Researcher: The target is a bacterial chromate resistance exported protein.

Target sequence: MSWLVFSYSLPSKSQSSPRVTLWRRLRRIGAISLKTGVYILPARDECIEAFQWLANAVQQAKGETLIIHVQQFEGLTDPEIIQLFREVRQQDYAEILQQAEAIRDDYDNARETLAKLRKRYNEIVSIDFFNCLESTTVAATLKQIEQTLLSNNSQQLITVVLAQYQNKQWVTRPRPFIDRLACAWLIRRFINPSAVIRYSLEPQPEEITFDMKDAEFGHQGNLCSFETMIHKFELTLPGLQAIAEIVHVLDLQDRPHIYPETEGIATIIRGWLLLGLSDSELEARALTVFDGLYAMLSRPI

Starting binder: MKKEERYEQQQDMKDMIKAIGELAKESMTEEEYAEYKSRLDSLMAAVLKAGTSEESLDKLRKLKNSAFSLLDDIEEFKEKKNQ

Backbone model:
């Protein structure tokens, strides 16, 4: 394997600032110290350029430099040198992981800390010439933290959106069936527990319309009104997704039933319509049925 | 590793710690520097101990990484102070 060796000396009277600058640059390019004033990199084009830049800086500080191309060392094997490089990177990754663990204890500064750790991670990856396994662990940990922070921000946004719907009346077509009854349940359980839903063909100007002509929450593409409402409010809970599938196939009849409850629910609601129940009585019974269905479909399995 | 090479690396570490201390003093009040001085003194003590024992060069390399971490902290302080 081909290696680059950078050898340098600075005058004994040189100032501290050039020495610190040189040491900082040597670390940032990923060079490993073999002994005082002797550093090694793999023989890659970017590494050759990095050492040439350092040589200029040393010469400007009245020092002497030598860049040597090496095929093989006596007394050091290629695997041993590679391990030296890996050990330094492993420590760098461990430091990032330690700081990432601290984010879980202090979310007040989590976004700033995450940005700093991502910048540091990218710097280390760029000099990880021999691909330490720890790089994938760090990437996964930082991604996991980022996803947690995005979820918390989405919950805050949902709270602001929900506030807009707290003192609003809702309206949909009379004689509700599966989609509109599920929407009524979603409104009363997830949007506004005090919501009043009116069943009429004639909406008033302040009312929020669903599953009717030109509704704010109507069918969109291949989605029923219940699914449109879930998307609007970003309600991604697994129990809601299961109910959405039941409602979708009963309303649109465009694919096979997945859940065995599907036809049973439809039969009960058809029975309620045959009994001549009022729209408010249909709603009240549907709330109870969907509560039970949600409880079952939200179980972990 | 040879005794001469260990001595040379110990001297390089001593010079590095001193240079980091001088850099920190340029950008800090005495109160700000006090915490960094404590860390620098601890690093210097560890370097001197490694040089007087049969400890391996691996320990000196690890101490060099600690010195670079301290340098990074000092540079971060300087950036925040200039904002």
């Amino acid at each position: 394997m081909s290696w680059l060796v950078f050898s340098y000396s600075l005058p004994s009277k040189s100032q501290s600032s050039p020495r610190v600058t040189l040491w900082r640059r040597l670390r940032r390019i990923g060079a490993i110290s073999l002994k005082t004033g002797v550093y090694i990199l793999p023989a890659r084009d970017e590494c050759i350029e990095a050492f040439q830049w350092l040589a200029n800086a040393v010469q400007q500080a009245k020092g002497e430099t030598l860049i040597i191309h090496v095929q093989q060392f006596e007394g050091l094997t290629d695997p041993e040198i590679i391990q030296l490089f890996r050990e330094v990177r492993q420590q760098d990754y461990a430091e990032i992981l330690q700081q990432a663990e601290a984010i879980r204890d202090d979310y007040d500064n989590a976004r700033e800390t995450l940005a700093k750790l991502r910048k540091r991670y990218n710097e280390i990856v760029s000099i990880d010439f021999f691909n330490c396994l720890e790089s994938t662990t760090v990437a996964a940990t930082l991604k996991q933290i980022e996803q947690t922070l995005l979820s918390n921000n989405s919950q805050q946004l949902i709270t602001v959106v929900l506030a807009q719907y707290q003192n609003k009346q809702w309206v949909t077509r009379p004689r509700p069936f599966i989609d509109r009854l599920a929407c009524a349940w979603l409104i009363r359980r997830f949007i506004n527990p005090s919501a009043v839903i009116r069943y009429s063909l004639e909406p008033q100007p302040e009312e929020i319309t669903f599953d009717m002509k030109d509704a704010e929450f109507g069918h969109q593409g291949n989605l029923c009104s219940f699914e449109t409402m879930i998307h609007k409010f970003e309600l991604t809970l697994p129990g809601l997704q299961a109910i959405a599938e039941i409602v979708h196939v009963l309303d649109l009849q465009d694919r096979p039933h997945i859940y065995p409850e599907t036809e049973g629910i439809a039969t009960i609601i058809r029975g309620w319509l045959l009994l001549g129940l009022s729209d408010s009585e249909l709603e009240a019974r549907a709330l109870t049925v969907f509560d039970g269905l949600y409880a079952m479909l939200s179980r972990p399995i | 590793m040879k005794k001469e090479e260990r001595y040379e690396q110990q001297q390089d570490m001593k010079d590095m710690i001193k240079a980091i201390g001088e850099l920190a003093k340029e950008s800090m009040t005495e109160e700000e520097y006090a915490e960094y001085k404590s860390r620098l003194d601890s690093l210097m003590a560890a370097v001197l101990k490694a040089g007087t024992s049969e400890e391996s060069l691996d320990k000196l390399r690890k101490l060099k990484n600690s010195a670079f971490s301290l340098l990074d902290d000092i540079e971060e302080f300087k950036e925040k102070k200039n904002q």

All structures and shifts in binding here are computed predictions, unconfirmed by measurement.

In the first trial, is R61L predicted to improve binding, or is it a liability?

Modeller: It improves predicted binding. In helix 3, the binder's Arg61 only grazes target Leu84, whereas leucine packs against target Val88 and Gln91, which probably suit a nonpolar partner. The binder shifts, gaining contact with target Glu87 and giving up contacts with Thr36 and Ser16. This becomes the template, the best design so far, on which changes are made.

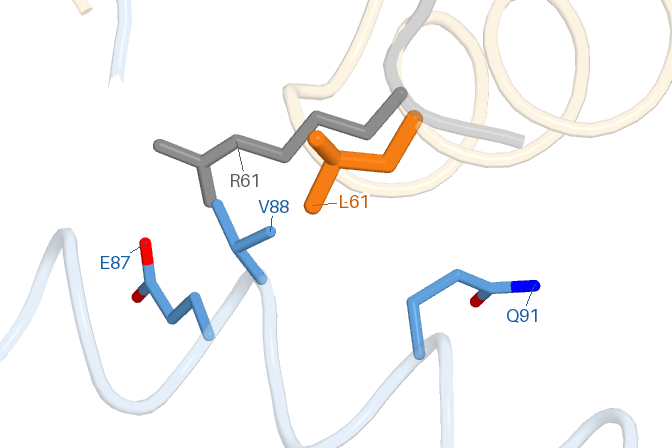
R61L beside target Glu87, Val88 and Gln91, with the old binder laid onto the new pose, the old side chain gray, the new one orange and target residues blue. Each close-up shows one of several predicted models, with close polar atoms joined by dashes; the text follows the consensus of the predictions, so the two can differ.

Researcher: Does E5L+K64N bring stronger predicted binding than the template's?

Modeller: Yes, stronger binding is predicted, and both are kept. In helix 1, binder Glu5 has no stable partner, while Leu5 nestles against the hydrophobic target residues Leu34 and Leu84. Position 64 in helix 3 makes little contact either way. Leucine looks the likelier contributor, but neither change is tested alone.

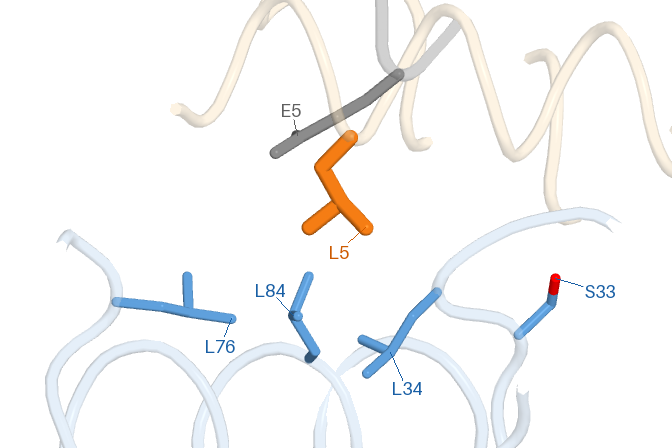
E5L with target Ser33, Leu34, Leu76 and Leu84.

Researcher: Does F68I+D72E reduce predicted affinity?

Modeller: Yes, computed affinity decreases, so the template stays. In binder helix 3, Phe68 lies against target Trp23, Arg24 and Arg27, but isoleucine misses Arg24. Glu72 also loses the salt bridge Asp72 makes to that arginine, suggesting that matching charge is not enough.

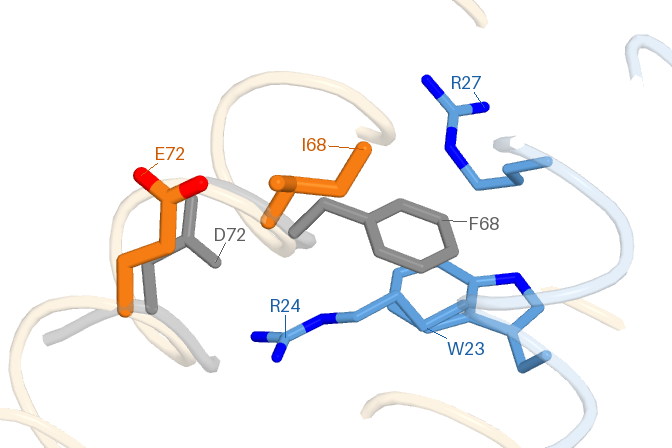
F68I+D72E with target Trp23, Arg24 and Arg27.

Researcher: Is E22D expected to help binding, or is it a liability?

Modeller: Neither; it's predicted to be about neutral and isn't kept. At this helix 1 position, either acid only brushes target Ser16, so shortening it has little to disturb.

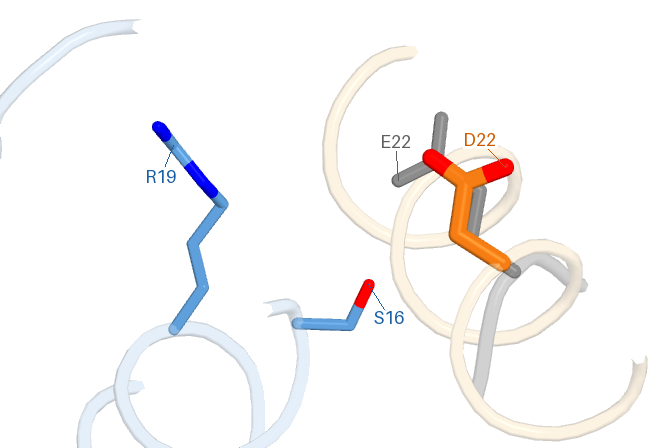
E22D with target Ser16 and Arg19.

Researcher: Does E22K+N65D give stronger modelled binding than the template?

Modeller: No, modelled binding weakens greatly, and the pair is dropped. Binder Asn65, in helix 3, hydrogen-bonds to target Arg27 and Glu95, while binder Glu22 hardly engages. Aspartate cannot donate those side-chain bonds and might repel Glu95. However, the variant has no reliable pose, and the charge reversal at 22 could also matter.

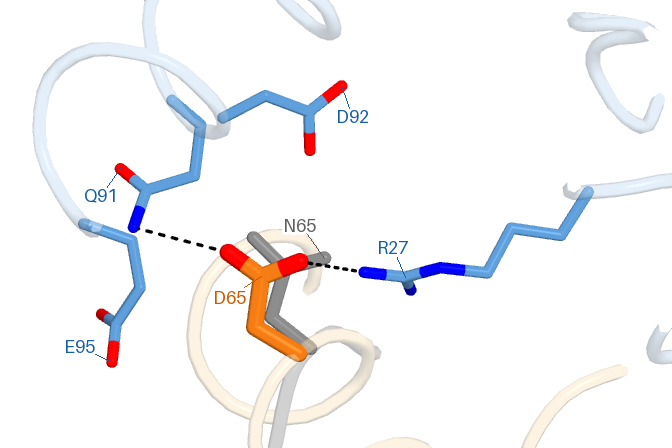
N65D with target Arg27, Gln91, Asp92 and Glu95.

Researcher: Does R6E lower computed affinity?

Modeller: Yes, predicted affinity falls, so arginine stays. Binder Arg6, in helix 1, only skims target Leu84, and glutamate finds no lasting partner. Elsewhere, contacts with target Glu80 and Glu87 disappear. Extra negative charge may be unwelcome near that acidic stretch.

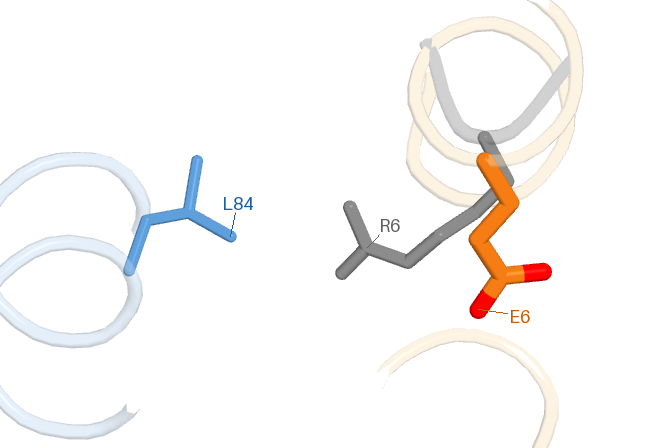
R6E with target Leu84.

Researcher: Does Q9H+E26L+L57N improve predicted binding, or is it a liability?

Modeller: It's a large predicted liability and is discarded. In the template's helix 1, Gln9 hydrogen-bonds to the backbone of target Ser33, and Glu26 to target Ser16. In helix 3, Leu57 rests against target Glu87. All these contacts are put at risk, but the variant cannot be placed confidently, so the cause is unresolved.

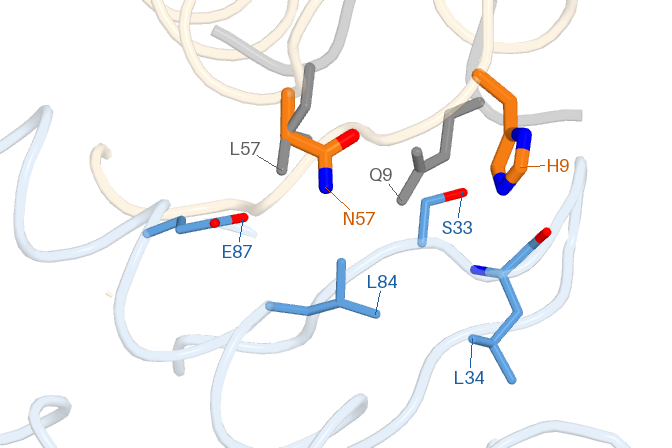
Q9H+L57N with target Ser33, Leu34, Leu84 and Glu87, the variant laid onto the earlier design's pose.

Researcher: Is L5R+E22V+L71F expected to bind more strongly than the template?

Modeller: No, weaker binding is expected, and none is kept. Binder Arg5 gains a hydrogen bond to the backbone of target Ser33 but loses leucine's packing against target Leu34. Binder Val22 remains peripheral, and Phe71 in helix 3 keeps leucine's partners, target Val20 and Arg24. The pose shifts toward bonds with target Thr36 and loses one to Tyr39. Poorer hydrophobic packing may contribute.

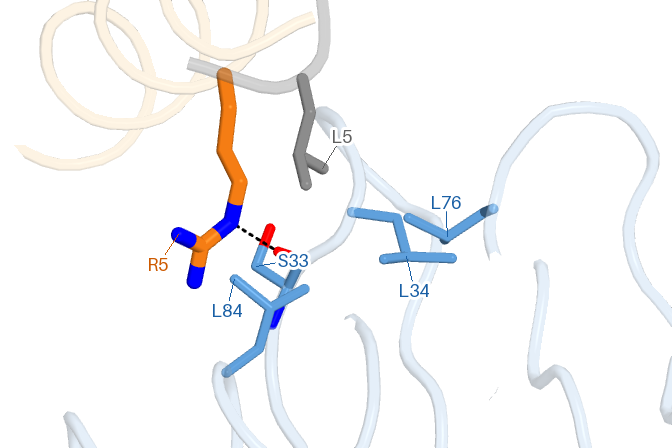
L5R with target Ser33, Leu34, Leu76 and Leu84.

Researcher: Does E8L+Q11K+D15N reduce modelled affinity?

Modeller: Yes, modelled affinity drops, and the template stands. All lie in binder helix 1. Position 8 still meets target Lys35, and position 11 loses only a marginal contact. Asn15 stays against target Trp23 but lacks aspartate's hydrogen bond to target Thr36. Binder Asp12 picks up a bond to that threonine, so the explanation is incomplete.

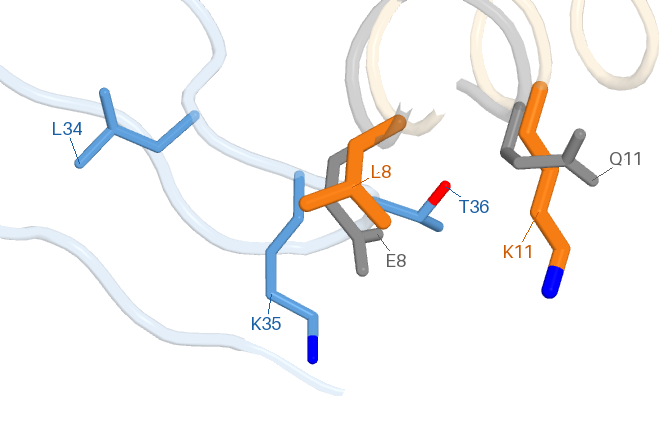
E8L+Q11K with target Leu34, Lys35 and Thr36.

Researcher: Is E8H+D12Q+E75D a predicted improvement or a liability?

Modeller: It improves predicted binding and becomes the template. The main partners persist: binder His8 meets target Lys35, Gln12 in helix 1 hydrogen-bonds to target Ser33 and Tyr39, and Asp75 in helix 3 pairs with target Arg24. Target Ser16 now bonds to binder Glu22 instead of Leu23 and Glu26. These contacts don't clearly explain the gain.

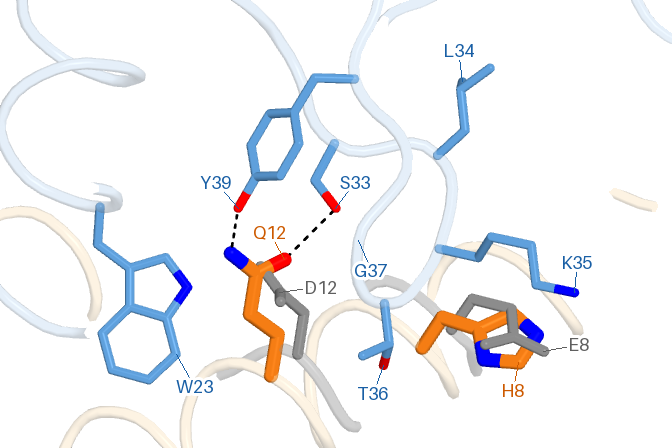
E8H+D12Q with target Ser33, Lys35, Thr36 and Tyr39.

Researcher: Does Q12E+M16A bring stronger computed binding than the template's?

Modeller: No, computed binding weakens, so neither is kept. Binder Glu12 retains the bonds to target Ser33 and Tyr39, and Ala16 in helix 1 still touches target Trp23. Alanine probably covers that ring less fully than methionine, although the restored charge at 12 could also be responsible.

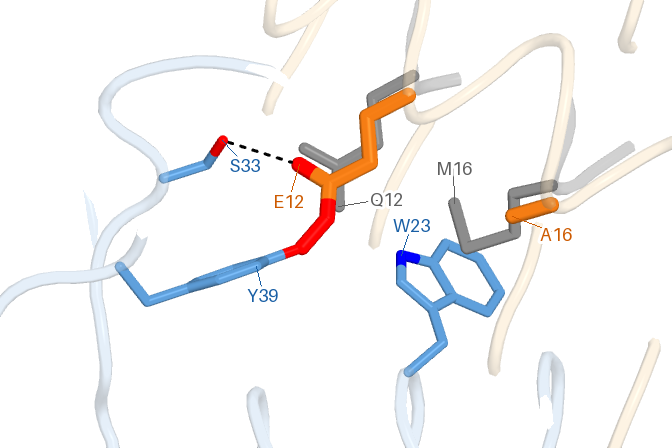
Q12E+M16A with target Trp23, Ser33 and Tyr39.

Researcher: Does Q9W+L63Y+F68Y reduce predicted affinity?

Modeller: No, predicted affinity increases, and all join the template. Binder Gln9 by now only grazes target Ser33, while Trp9 hydrogen-bonds to its backbone. Binder Tyr68 keeps phenylalanine's packing and adds a bond to the backbone of target Trp23. Position 63 in helix 3 stays disengaged, and binder His8 gains contacts with target Ser33 and Leu34. The new hydrogen bonds plausibly help, though no change is isolated.

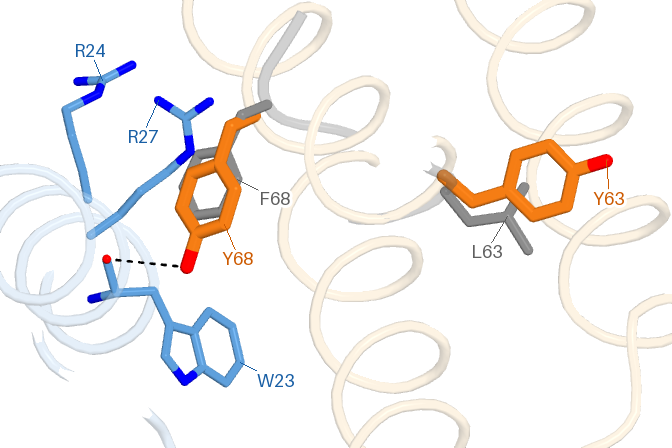
L63Y+F68Y with target Trp23, Arg24 and Arg27.

Researcher: Does D15P improve modelled binding, or is it a liability?

Modeller: It's a severe predicted liability and is rejected. Binder Asp15 only brushes target Arg19 and Trp23 here, and proline makes no persistent contact. Lacking a backbone amide hydrogen, proline probably distorts helix 1. Consistent with that, binder Leu5 leaves target Leu34, and binder Ala19 leaves target Trp23.

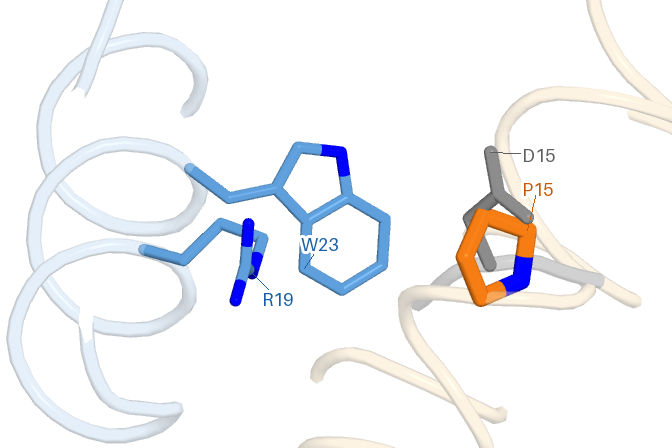
D15P with target Arg19 and Trp23.

Researcher: Does Y68E give stronger predicted binding than the template?

Modeller: Yes, stronger binding is predicted, and it is kept. Binder Glu68 gives up tyrosine's hydrogen bond but still lies against target Trp23, Arg24 and Arg27, adding salt bridges to Arg27 and Arg28. It apparently complements this basic patch while retaining the Arg24 contact that isoleucine loses.

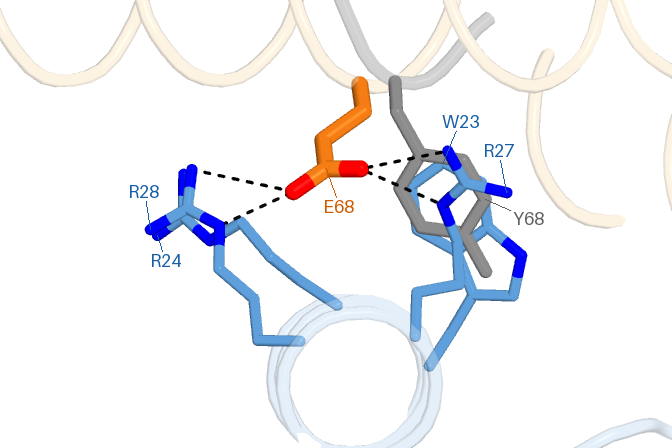
Y68E with target Trp23, Arg24, Arg27 and Arg28.

Researcher: Does N65Y lower expected affinity?

Modeller: Yes, affinity is expected to decrease, so asparagine stays. Binder Asn65 hydrogen-bonds to target Arg27, Asp92 and Glu95, whereas tyrosine only leans on Glu95. A compact amide that both donates and accepts hydrogen bonds seems to suit these mixed charges, which also fits the aspartate trial.

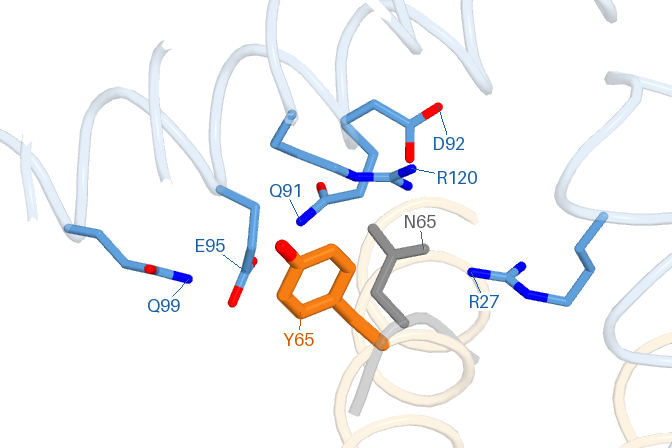
N65Y with target Arg27, Asp92, Glu95 and their neighbours.

Researcher: Is A19L+I20V+L71F predicted to improve binding, or is it a liability?

Modeller: It's a major predicted liability and isn't adopted. In binder helix 1, Leu19 gains packing against target Ser17 and Val20, but shortening Ile20 removes its contacts with target Val20 and Trp23. Binder Phe71 trades target Val20 for Arg27. The pose shifts, and binder Leu5 loses both target leucines. Redistributed bulk may spoil the fit, though no single change can be blamed.

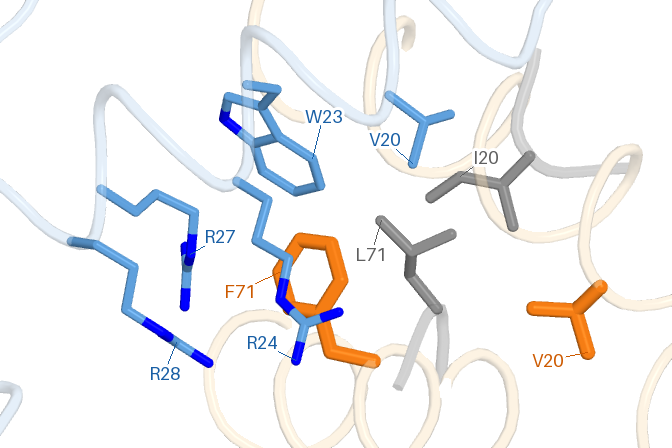
I20V+L71F with target Val20, Trp23, Arg24, Arg27 and Arg28.

Researcher: Which design is best overall?

Modeller: The template after Y68E, which differs from the start by E5L+E8H+Q9W+D12Q+R61L+L63Y+K64N+F68E+E75D. It is predicted to bind far better than the starting binder, with a confidently modelled interface.

Final sequence: MKKELRYHWQQQMKDMIKAIGELAKESMTEEEYAEYKSRLDSLMAAVLKAGTSEESLDKLLKYNNSAESLLDDIDEFKEKKNQ

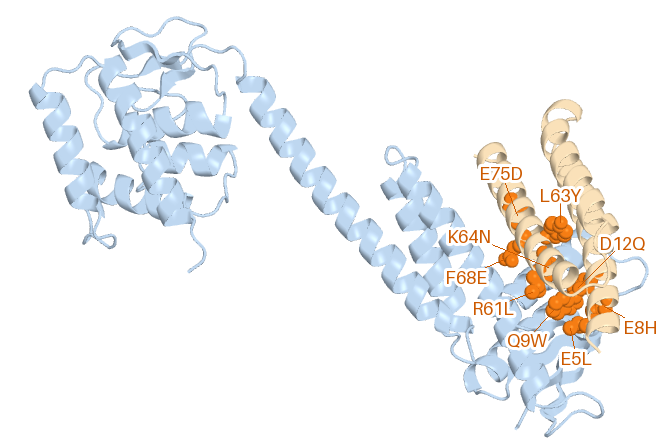
The whole final complex, with the target pale blue, the binder pale orange and side chains that differ from the start as orange spheres.

Researcher: What does this target want from a binder?

Modeller: The predictions favor leucines at binder positions 5 and 61, the first against target Leu34 and Leu84, the second against Val88 and Gln91. Binder Met16, Ile20 and Leu71 supply nonpolar cover around target Val20 and Trp23. Binder His8, Trp9 and Gln12 provide hydrogen bonds around target Ser33 and Tyr39, though their support comes from combined changes.

In binder helix 3, they favor a small amide at 65, linking target Arg27, Asp92 and Glu95, and acids at 68, 72 and 75, facing target Arg24, Arg27 and Arg28. Single changes most clearly support binder Leu61, Asn65 and Glu68.

The predictions disfavor proline at binder position 15, glutamate at 6 and tyrosine at 65. Less certainly, since these come with other changes, they argue against arginine at 5, aspartate at 65, smaller side chains at 16 and 20, and phenylalanine at 71.